# Shaping a minibinder against RecX

The starting design is a 68-residue minibinder with two helices joined by a loop, modelled against the regulatory protein RecX. Its first helix lies along the target and makes most of the contacts. All structures here are computed, and every effect on binding is a prediction drawn from them, not a measurement.

Target sequence: MAFESGKATQGGDGDRPSSRDDAIRLLARREYSRHEIESRLSAKGHAHEDVAACLDALAEQGLQSDERFAEHFVRSRIQRGQGPRKVRAELDQRGVARETATQALEDAEVDWYQLAAETLARRFSGPGDAPKGRAKRERFLAGRGFEFDQIKHALAHAWDAPEDD

Starting design: MSSSSEEAALELIRRRNRIYAEYLEALEALREVFAGSADGRKYFERFSENLRKSAEARLEVVRREARR

Here is the predicted structure of the unmutated complex.
Amino acid sequence: MAFESGKATQGGDGDRPSSRDDAIRLLARREYSRHEIESRLSAKGHAHEDVAACLDALAEQGLQSDERFAEHFVRSRIQRGQGPRKVRAELDQRGVARETATQALEDAEVDWYQLAAETLARRFSGPGDAPKGRAKRERFLAGRGFEFDQIKHALAHAWDAPEDD
Amino acid sequence: MSSSSEEAALELIRRRNRIYAEYLEALEALREVFAGSADGRKYFERFSENLRKSAEARLEVVRREARR
């Protein structure tokens, strides 16, 4: 029964990276939410309490921030033509608090009606000439996470003449 | 692991954060310049796209360094 508890032989050999080492390597590549880092470090076998302490320290130092993550995330998804329902759902899946996600969406100052129209016009050259064509365009925007009134606006206006004179 | 390797990673994190903060500051300044103008929305859209592309190019350099 006995055994080696904590084989000491090796202090230095580099066995497995610490929770901090792994977290910093992730953060150096891009922004991550806290939840995302927790999940990846847990999958690597780091103990929950070590991961929590590590992330508390990194957040205190400003090296990890869910607020900054959400801000980058929202602006990236807008560039892809994603609507507010999908962006909110994806932030929630990544563990971002609802208030933080709402603030990031507000700070981006998005005209979701215009974005839906632009996104639709990039995918389809015109409004379609039959009920089947309209339904296809509606399904596309719904899949992008736009709300009904935004989809309705886009169908009415995506192929209007530009406003600029 | 090594303090030199950790410091290099921290420098990448700080540089990314600064590039994005500068982009957001520039974007807000641009918005104020064109506020209230009948044509301001069109100019804002044109110039803000250039700011975004420039920031993305700078961020891509950081991302490539992080992969080494």

Binder Leu10 and Ile13 rest on a nonpolar patch around target Ile24 and Leu63. Farther along, binder Arg16, Asn17 and Tyr20 meet a polar stretch that includes target Glu31, Arg68, Glu71 and His72.

Each trial makes swaps in the binder and is compared with the reference, the best design up to that point.

## The nonpolar patch and its rim

What does Ala9Leu + Asp39Gly do? Ala9 only grazes target Ile24 and Ala28, and Asp39, in the loop, brushes target Asp165. The pair ranks better and becomes the reference. Leu9 lies against target Ile24, Arg25 and Ala28, probably covering surface that alanine is too short to reach. Gly39 removes a negative charge near a target aspartate, so either swap may contribute.

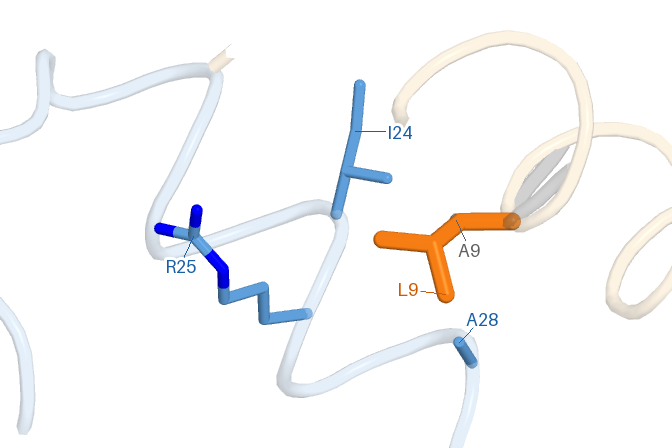
Ala9Leu beside target Ile24, Arg25 and Ala28, with the old side chain gray, the new one orange and target residues blue. Here and below, any dashes link polar atoms that lie close in one sampled model; the text goes by what most predictions agree on, which may be fewer bonds.

How does Ile13Tyr + Arg31Glu fare? Ile13 sits on target Leu27, Ala28 and Leu63, while Arg31 forms a salt bridge with target Glu109. The calculation disfavors the change. Tyr13 keeps those neighbors and hydrogen-bonds to target Arg68 and the Leu63 backbone, but the binder shifts and Glu31 finds no lasting partner. The ring's bulk or the lost salt bridge may outweigh the new bonds.

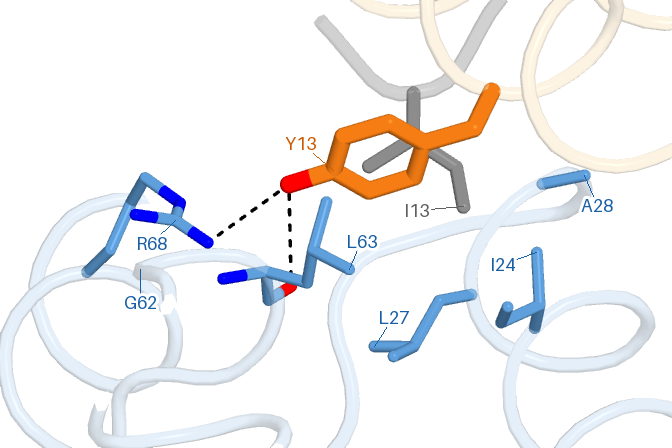
Ile13Tyr among target Ile24, Leu27, Ala28, Leu63 and Arg68.

What happens with Arg16Ala + Ala66Asp? Arg16 hydrogen-bonds to the target backbone at Leu27 and Arg30 and pairs with target Glu31; Ala66 touches target Arg29. This design is far less likely to bind, by the model, which cannot place it with confidence. Alanine can make none of arginine's side-chain bonds, a plausible cause, though Asp66 may share responsibility.

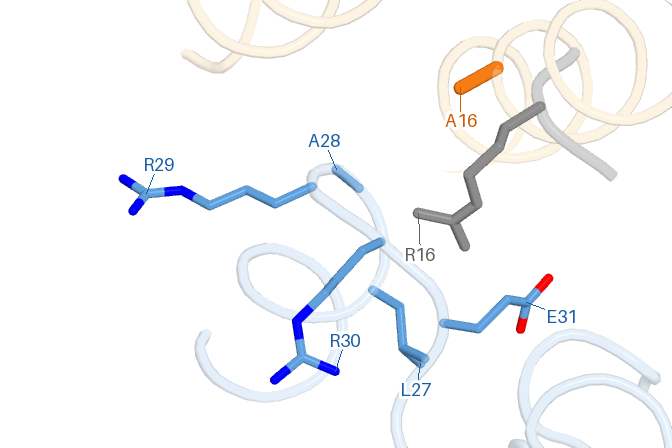
Arg16Ala by the target stretch from Leu27 to Glu31.

Where does Met1Lys + Ala66Tyr lead? Met1 contacts target Asp21 and Arg25, and Ala66 rests on target Arg29. It ranks worse. Lys1 loses its hold on the target, while Tyr66 covers target Ala28 and Arg29 and hydrogen-bonds to the latter. Elsewhere, binder Arg52 loses its hydrogen bond to target Gln79, so the larger ring may disturb how the helices sit.

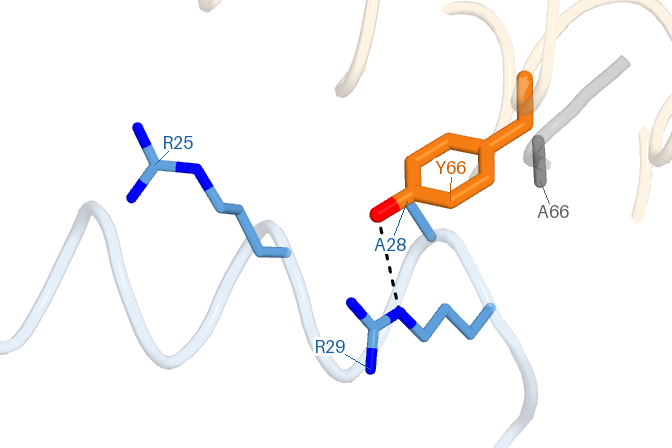
Ala66Tyr near target Arg25, Ala28 and Arg29.

What about Leu10His + Arg52Pro? Leu10 nestles against target Ile24 and Leu63, and Arg52 hydrogen-bonds to target Gln79. The swaps are predicted to diminish binding sharply, and no reliable placement emerges. Histidine brings polarity to a greasy patch, and proline tends to break a helix; either could explain the result.

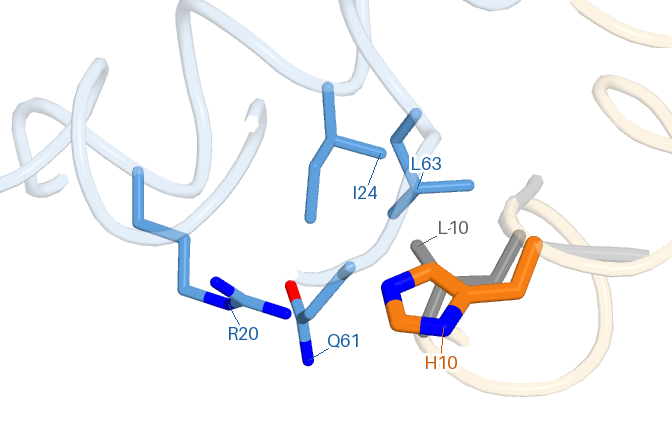
Leu10His near target Arg20, Ile24, Gln61 and Leu63.

## The polar stretch around target Arg68

What comes of Asn17His + Tyr20Trp + Glu28Arg? Asn17 hydrogen-bonds to target Arg68, Tyr20 lies on target Glu71 and His72, and Glu28 is near the like-charged target Glu109. The model finds this design more likely to bind, and it becomes the reference. His17 hydrogen-bonds to both target Glu31 and Arg68 and touches target Leu63. Trp20 hydrogen-bonds to target Glu71 and His72 and extends to Arg75. Arg28 has no stable partner but may relieve repulsion. The larger rings seem to fit this surface well, although no swap can be credited alone.

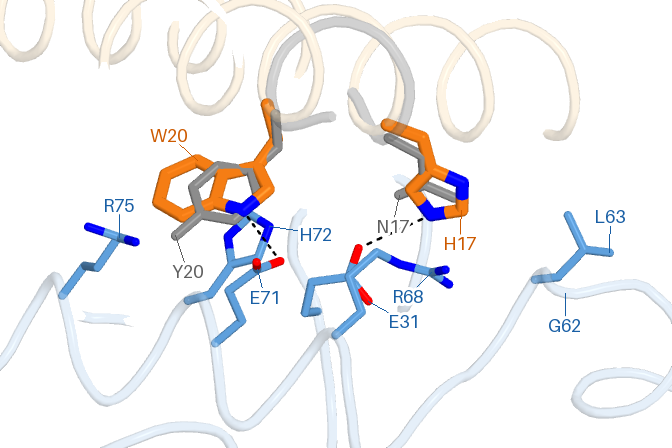
Asn17His and Tyr20Trp with target Glu31, Leu63, Arg68, Glu71, His72 and Arg75.

How does the model respond to Ile13Lys + Arg16Tyr + Arg31Ile? Ile13 covers target Leu27 and Ala28, Arg16 bonds to target Glu31 and the Leu27 backbone, and Arg31 pairs with target Glu109. The design ranks far worse. The binder settles in a different position, with none of the new side chains holding the target. Putting a charge on the nonpolar patch while removing salt bridges probably undermines the original fit.

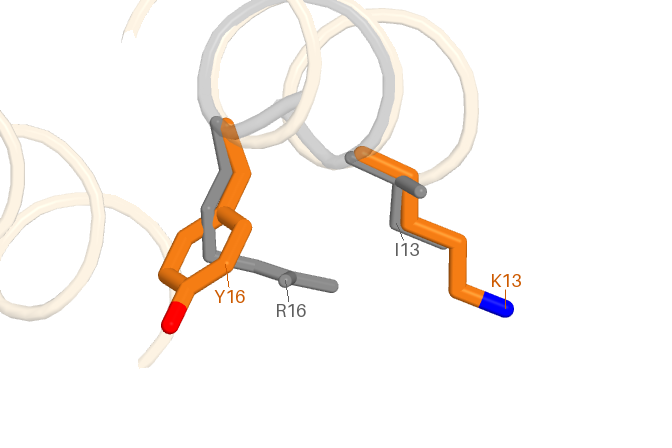
Arg16Tyr and Ile13Lys, with the old binder laid onto the new pose and no target residue near enough to draw.

## Target Arg29 and its neighbors

What is the effect of Leu59Phe + Arg67Asp? Leu59 has no regular contact with the target, and Arg67 lies against target Arg29, positive beside positive. The change is expected to enhance affinity and is carried forward as the reference. Asp67 forms a salt bridge with target Arg29, while Phe59 only skims target His72. Turning repulsion into attraction is the likelier explanation, though the two are not tested apart.

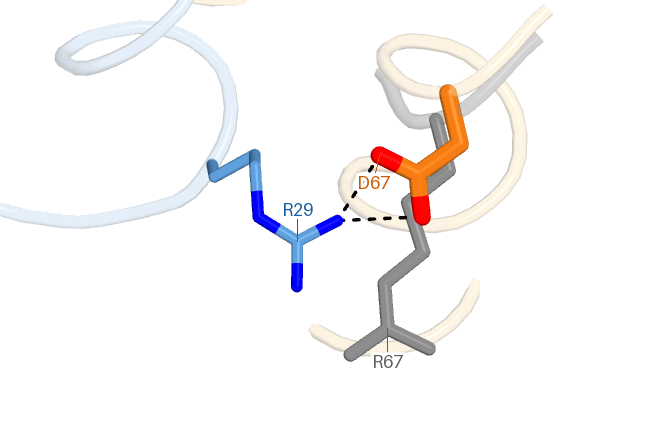
Arg67Asp beside target Arg29.

What follows from Leu9Ile + Arg63Lys + Ala66Pro? Leu9 touches target Ile24 and Arg25, Arg63 leans on target Arg29, and Ala66 meets target Ala28. The calculation strongly disfavors this set. Ile9 keeps the same partners, but Lys63 and Pro66 lose contact, and binder Asp67's salt bridge disappears. Proline may distort the end of the second helix.

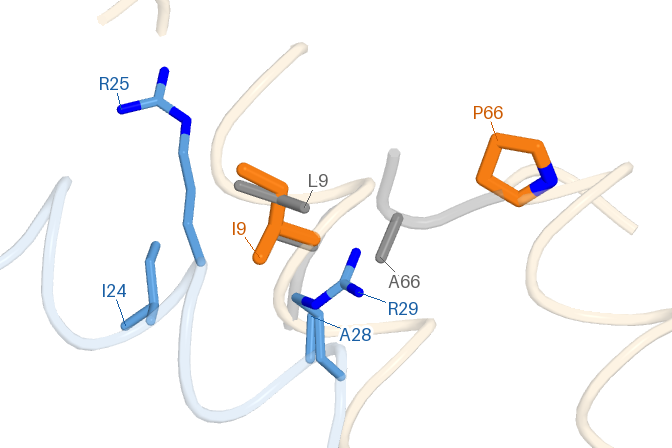
Leu9Ile and Ala66Pro near target Ile24, Arg25, Ala28 and Arg29.

## The binder's loop and N-terminus

How does Ala38Pro + Ala55Val compare? Ala38, in the loop, brushes target Asp164, and Ala55 has no steady partner. The ranking is about the same, so the reference stays. Neither new residue engages the target, which probably explains the indifference.

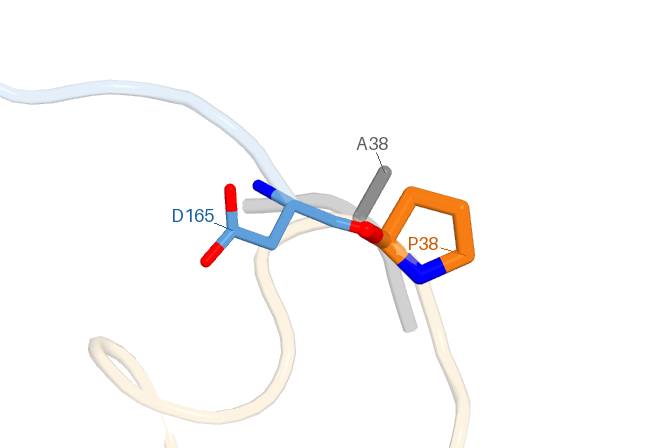
Ala38Pro near target Asp165.

What does Ser4Pro + Glu6Ile + Ala38Pro bring? Ser4 is free of the target, and Ala38 grazes target Asp164. Glu6 pairs with target Arg20 and touches Ile24, but sits near the like-charged target Asp21. Predicted binding hardly moves. Ile6 rests on target Asp21 and Ile24, the prolines make only glancing contact, and binder Met1 lets go of Asp21. Added packing and reduced repulsion may offset the lost bonds.

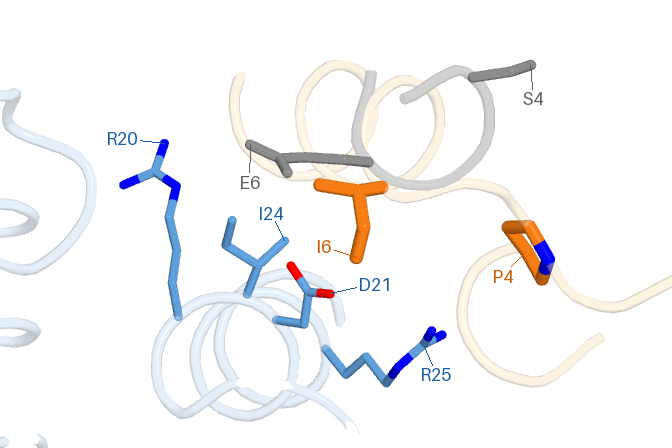
Glu6Ile and Ser4Pro by target Arg20, Asp21, Ile24 and Arg25.

## The polar stretch and the second helix

Where does His17Tyr + Leu24Glu + Arg63Tyr land? His17 links target Glu31 and Arg68, Leu24 lies on target Glu71 and Arg75, and Arg63 touches target Arg29. A large drop in affinity is expected. Tyr17 still touches target Arg68 but makes neither hydrogen bond. Glu24 pairs with target Arg75 while crowding the like-charged Glu71, and binder Trp20 loses its bond to that glutamate. Tyr63 gains a hydrogen bond to the target Arg29 backbone, apparently too little to repay the disrupted polar network.

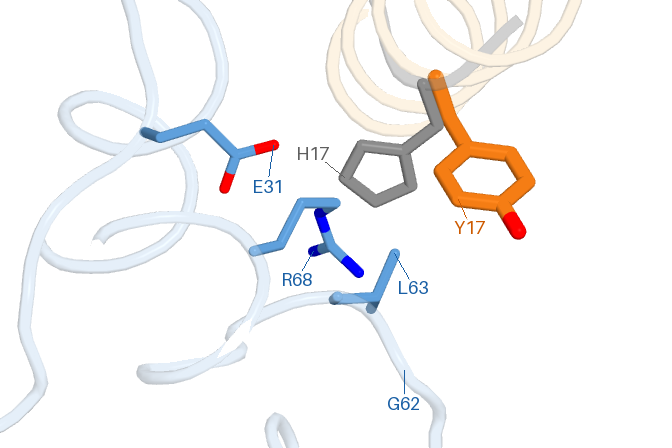
His17Tyr with target Glu31, Gly62, Leu63 and Arg68.

What about Glu45Lys + Glu49Asp? Glu45 is near the like-charged target Glu118, and Glu49 skims target Gln79. The calculation shows no real preference, and the reference is kept. Lys45 and Asp49 make only faint contact with those same residues. Reversing a charge seems to earn little here, where no salt bridge results.

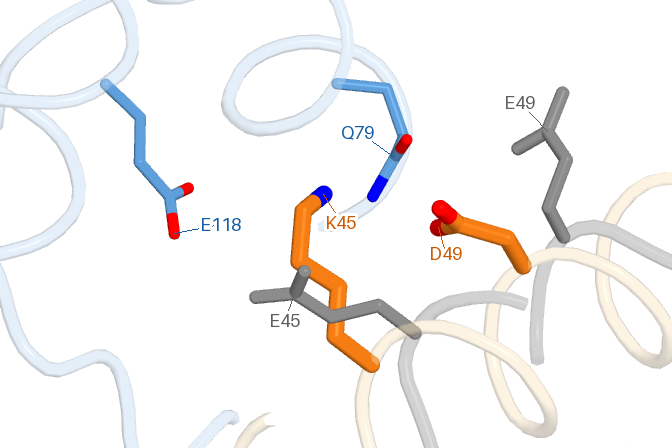
Glu45Lys and Glu49Asp near target Gln79 and Glu118.

How does Tyr23Trp + Arg63Ile + Ala66Ser turn out? Tyr23 grazes target Arg75, Arg63 rests on target Arg29, and Ala66 touches target Ala28. By the model, binding becomes much less likely. Trp23 settles onto target Arg75, but Ile63 and Ser66 scarcely reach the target, and binder Arg16 loses its bond to the target Ala28 backbone. Looser packing near target Arg29 may matter, though these modest changes do not fully explain so large a fall.

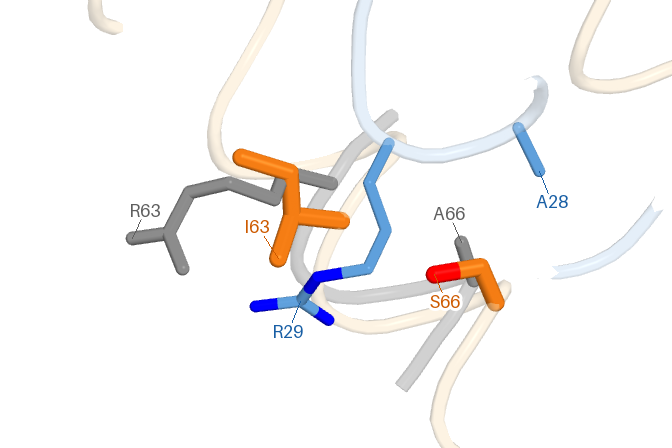
Arg63Ile and Ala66Ser beside target Ala28 and Arg29.

## The edges of the interface

What does Ser4Pro + Glu6Ile do with the loop left alone? Ser4 again starts without a partner, and Glu6 sits among target Arg20, Asp21 and Ile24. The design ranks roughly level with the reference, which stays. Ile6 lies on target Asp21 and Ile24 as before, and Pro4 brushes target Arg25. This suggests that Ala38Pro was not masking an effect in the earlier trial.

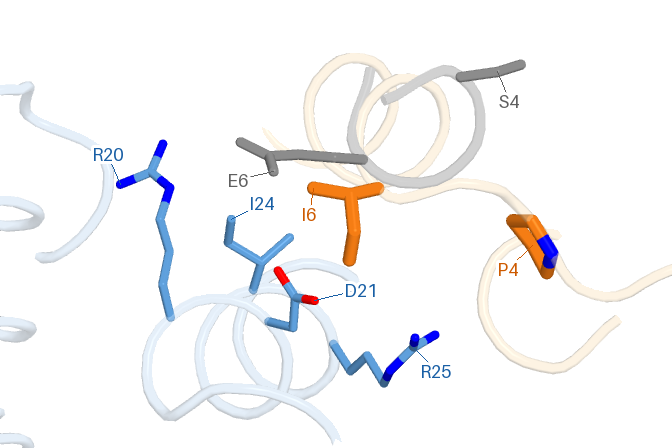
Glu6Ile and Ser4Pro near target Arg20, Asp21, Ile24 and Arg25.

And Ala38Pro + Val62Ile? Ala38 lightly touches target Asp164, as Val62 does target Ala28. Expected affinity is essentially unchanged, and neither swap is kept. Pro38 makes no lasting contact and Ile62 still only grazes target Ala28, so both seem too peripheral to matter much.

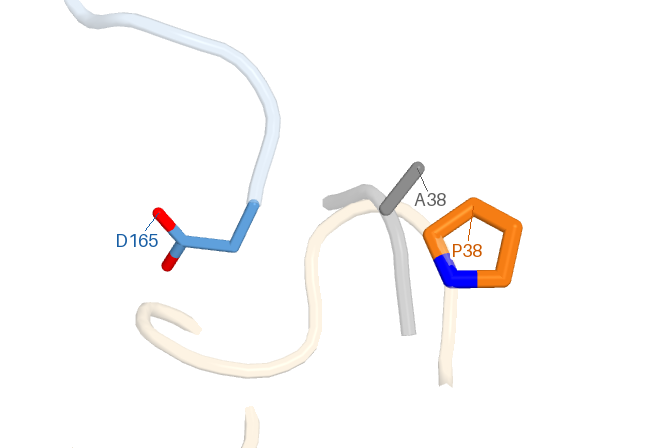
Ala38Pro with target Asp165.

## Along the first helix

What results from Met1Arg + Leu10Phe + Trp20Val? Met1 holds target Asp21, Leu10 sits on target Ile24 and Leu63, and Trp20 spans target Glu71, His72 and Arg75. The trio ranks much worse. Arg1 loses contact, Phe10 keeps leucine's partners, and Val20 only brushes target His72. Losing the broad ring and its hydrogen bond to target Glu71 is the most plausible cause, despite new polar contacts elsewhere.

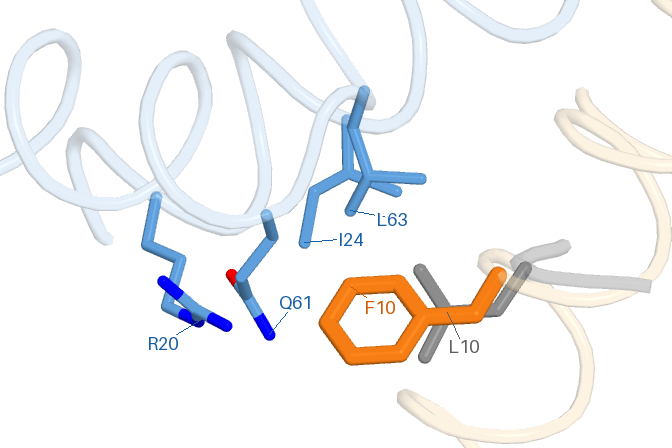
Leu10Phe near target Arg20, Ile24, Gln61 and Leu63.

What does the model make of Arg16Leu + His17Lys + Arg41Ala? Arg16 bonds to target Glu31 and the backbone of Leu27 and Ala28, His17 bridges target Glu31 and Arg68, and Arg41 skims target Gln114. The swaps are predicted to diminish binding greatly. The binder moves to another position, with none of the new residues engaged. Leucine cannot replace arginine's hydrogen bonds, and lysine may be repelled by target Arg68.

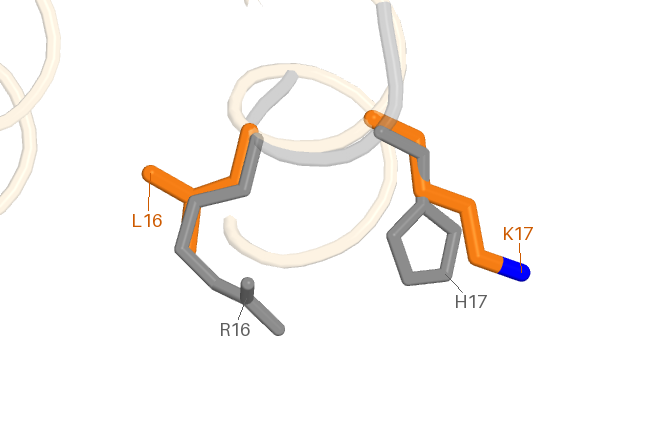
Arg16Leu and His17Lys, with the old binder laid onto the new pose and no target residue within drawing range.

## The interface as a whole

The best design carries Ala9Leu + Asn17His + Tyr20Trp + Glu28Arg + Asp39Gly + Leu59Phe + Arg67Asp. It ranks far better than the start, and its interface is predicted with confidence.

Final design: MSSSSEEALLELIRRRHRIWAEYLEALRALREVFAGSAGGRKYFERFSENLRKSAEARFEVVRREADR

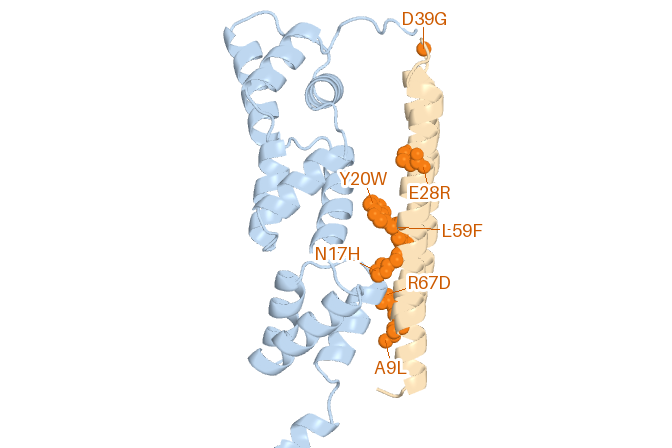
The final complex, with the target pale blue, the binder pale orange and side chains that differ from the start as orange spheres.

Because the swaps come in groups, the lesson for any one position is an inference. The predictions favor medium-sized nonpolar side chains at binder positions 9, 10 and 13, covering target Ile24, Leu27, Ala28 and Leu63. Next to them, they favor Arg16 bonding to the target backbone and Glu31, His17 bridging target Glu31 and Arg68, and the broad ring of Trp20 over target Glu71, His72 and Arg75, with Leu24 alongside.

On the second helix, the calculation prefers an aspartate at position 67 opposite target Arg29, with Arg63 and the small Ala66 retained. Binder positions 4, 6, 38, 45, 49, 55 and 62 appear tolerant of the swaps tried.

The predictions disfavor designs that put polar or charged groups on the nonpolar patch, replace Arg16 or His17, shrink Trp20, or place proline in the second helix. A new hydrogen bond at the rim is not expected to make up for disturbing these central contacts.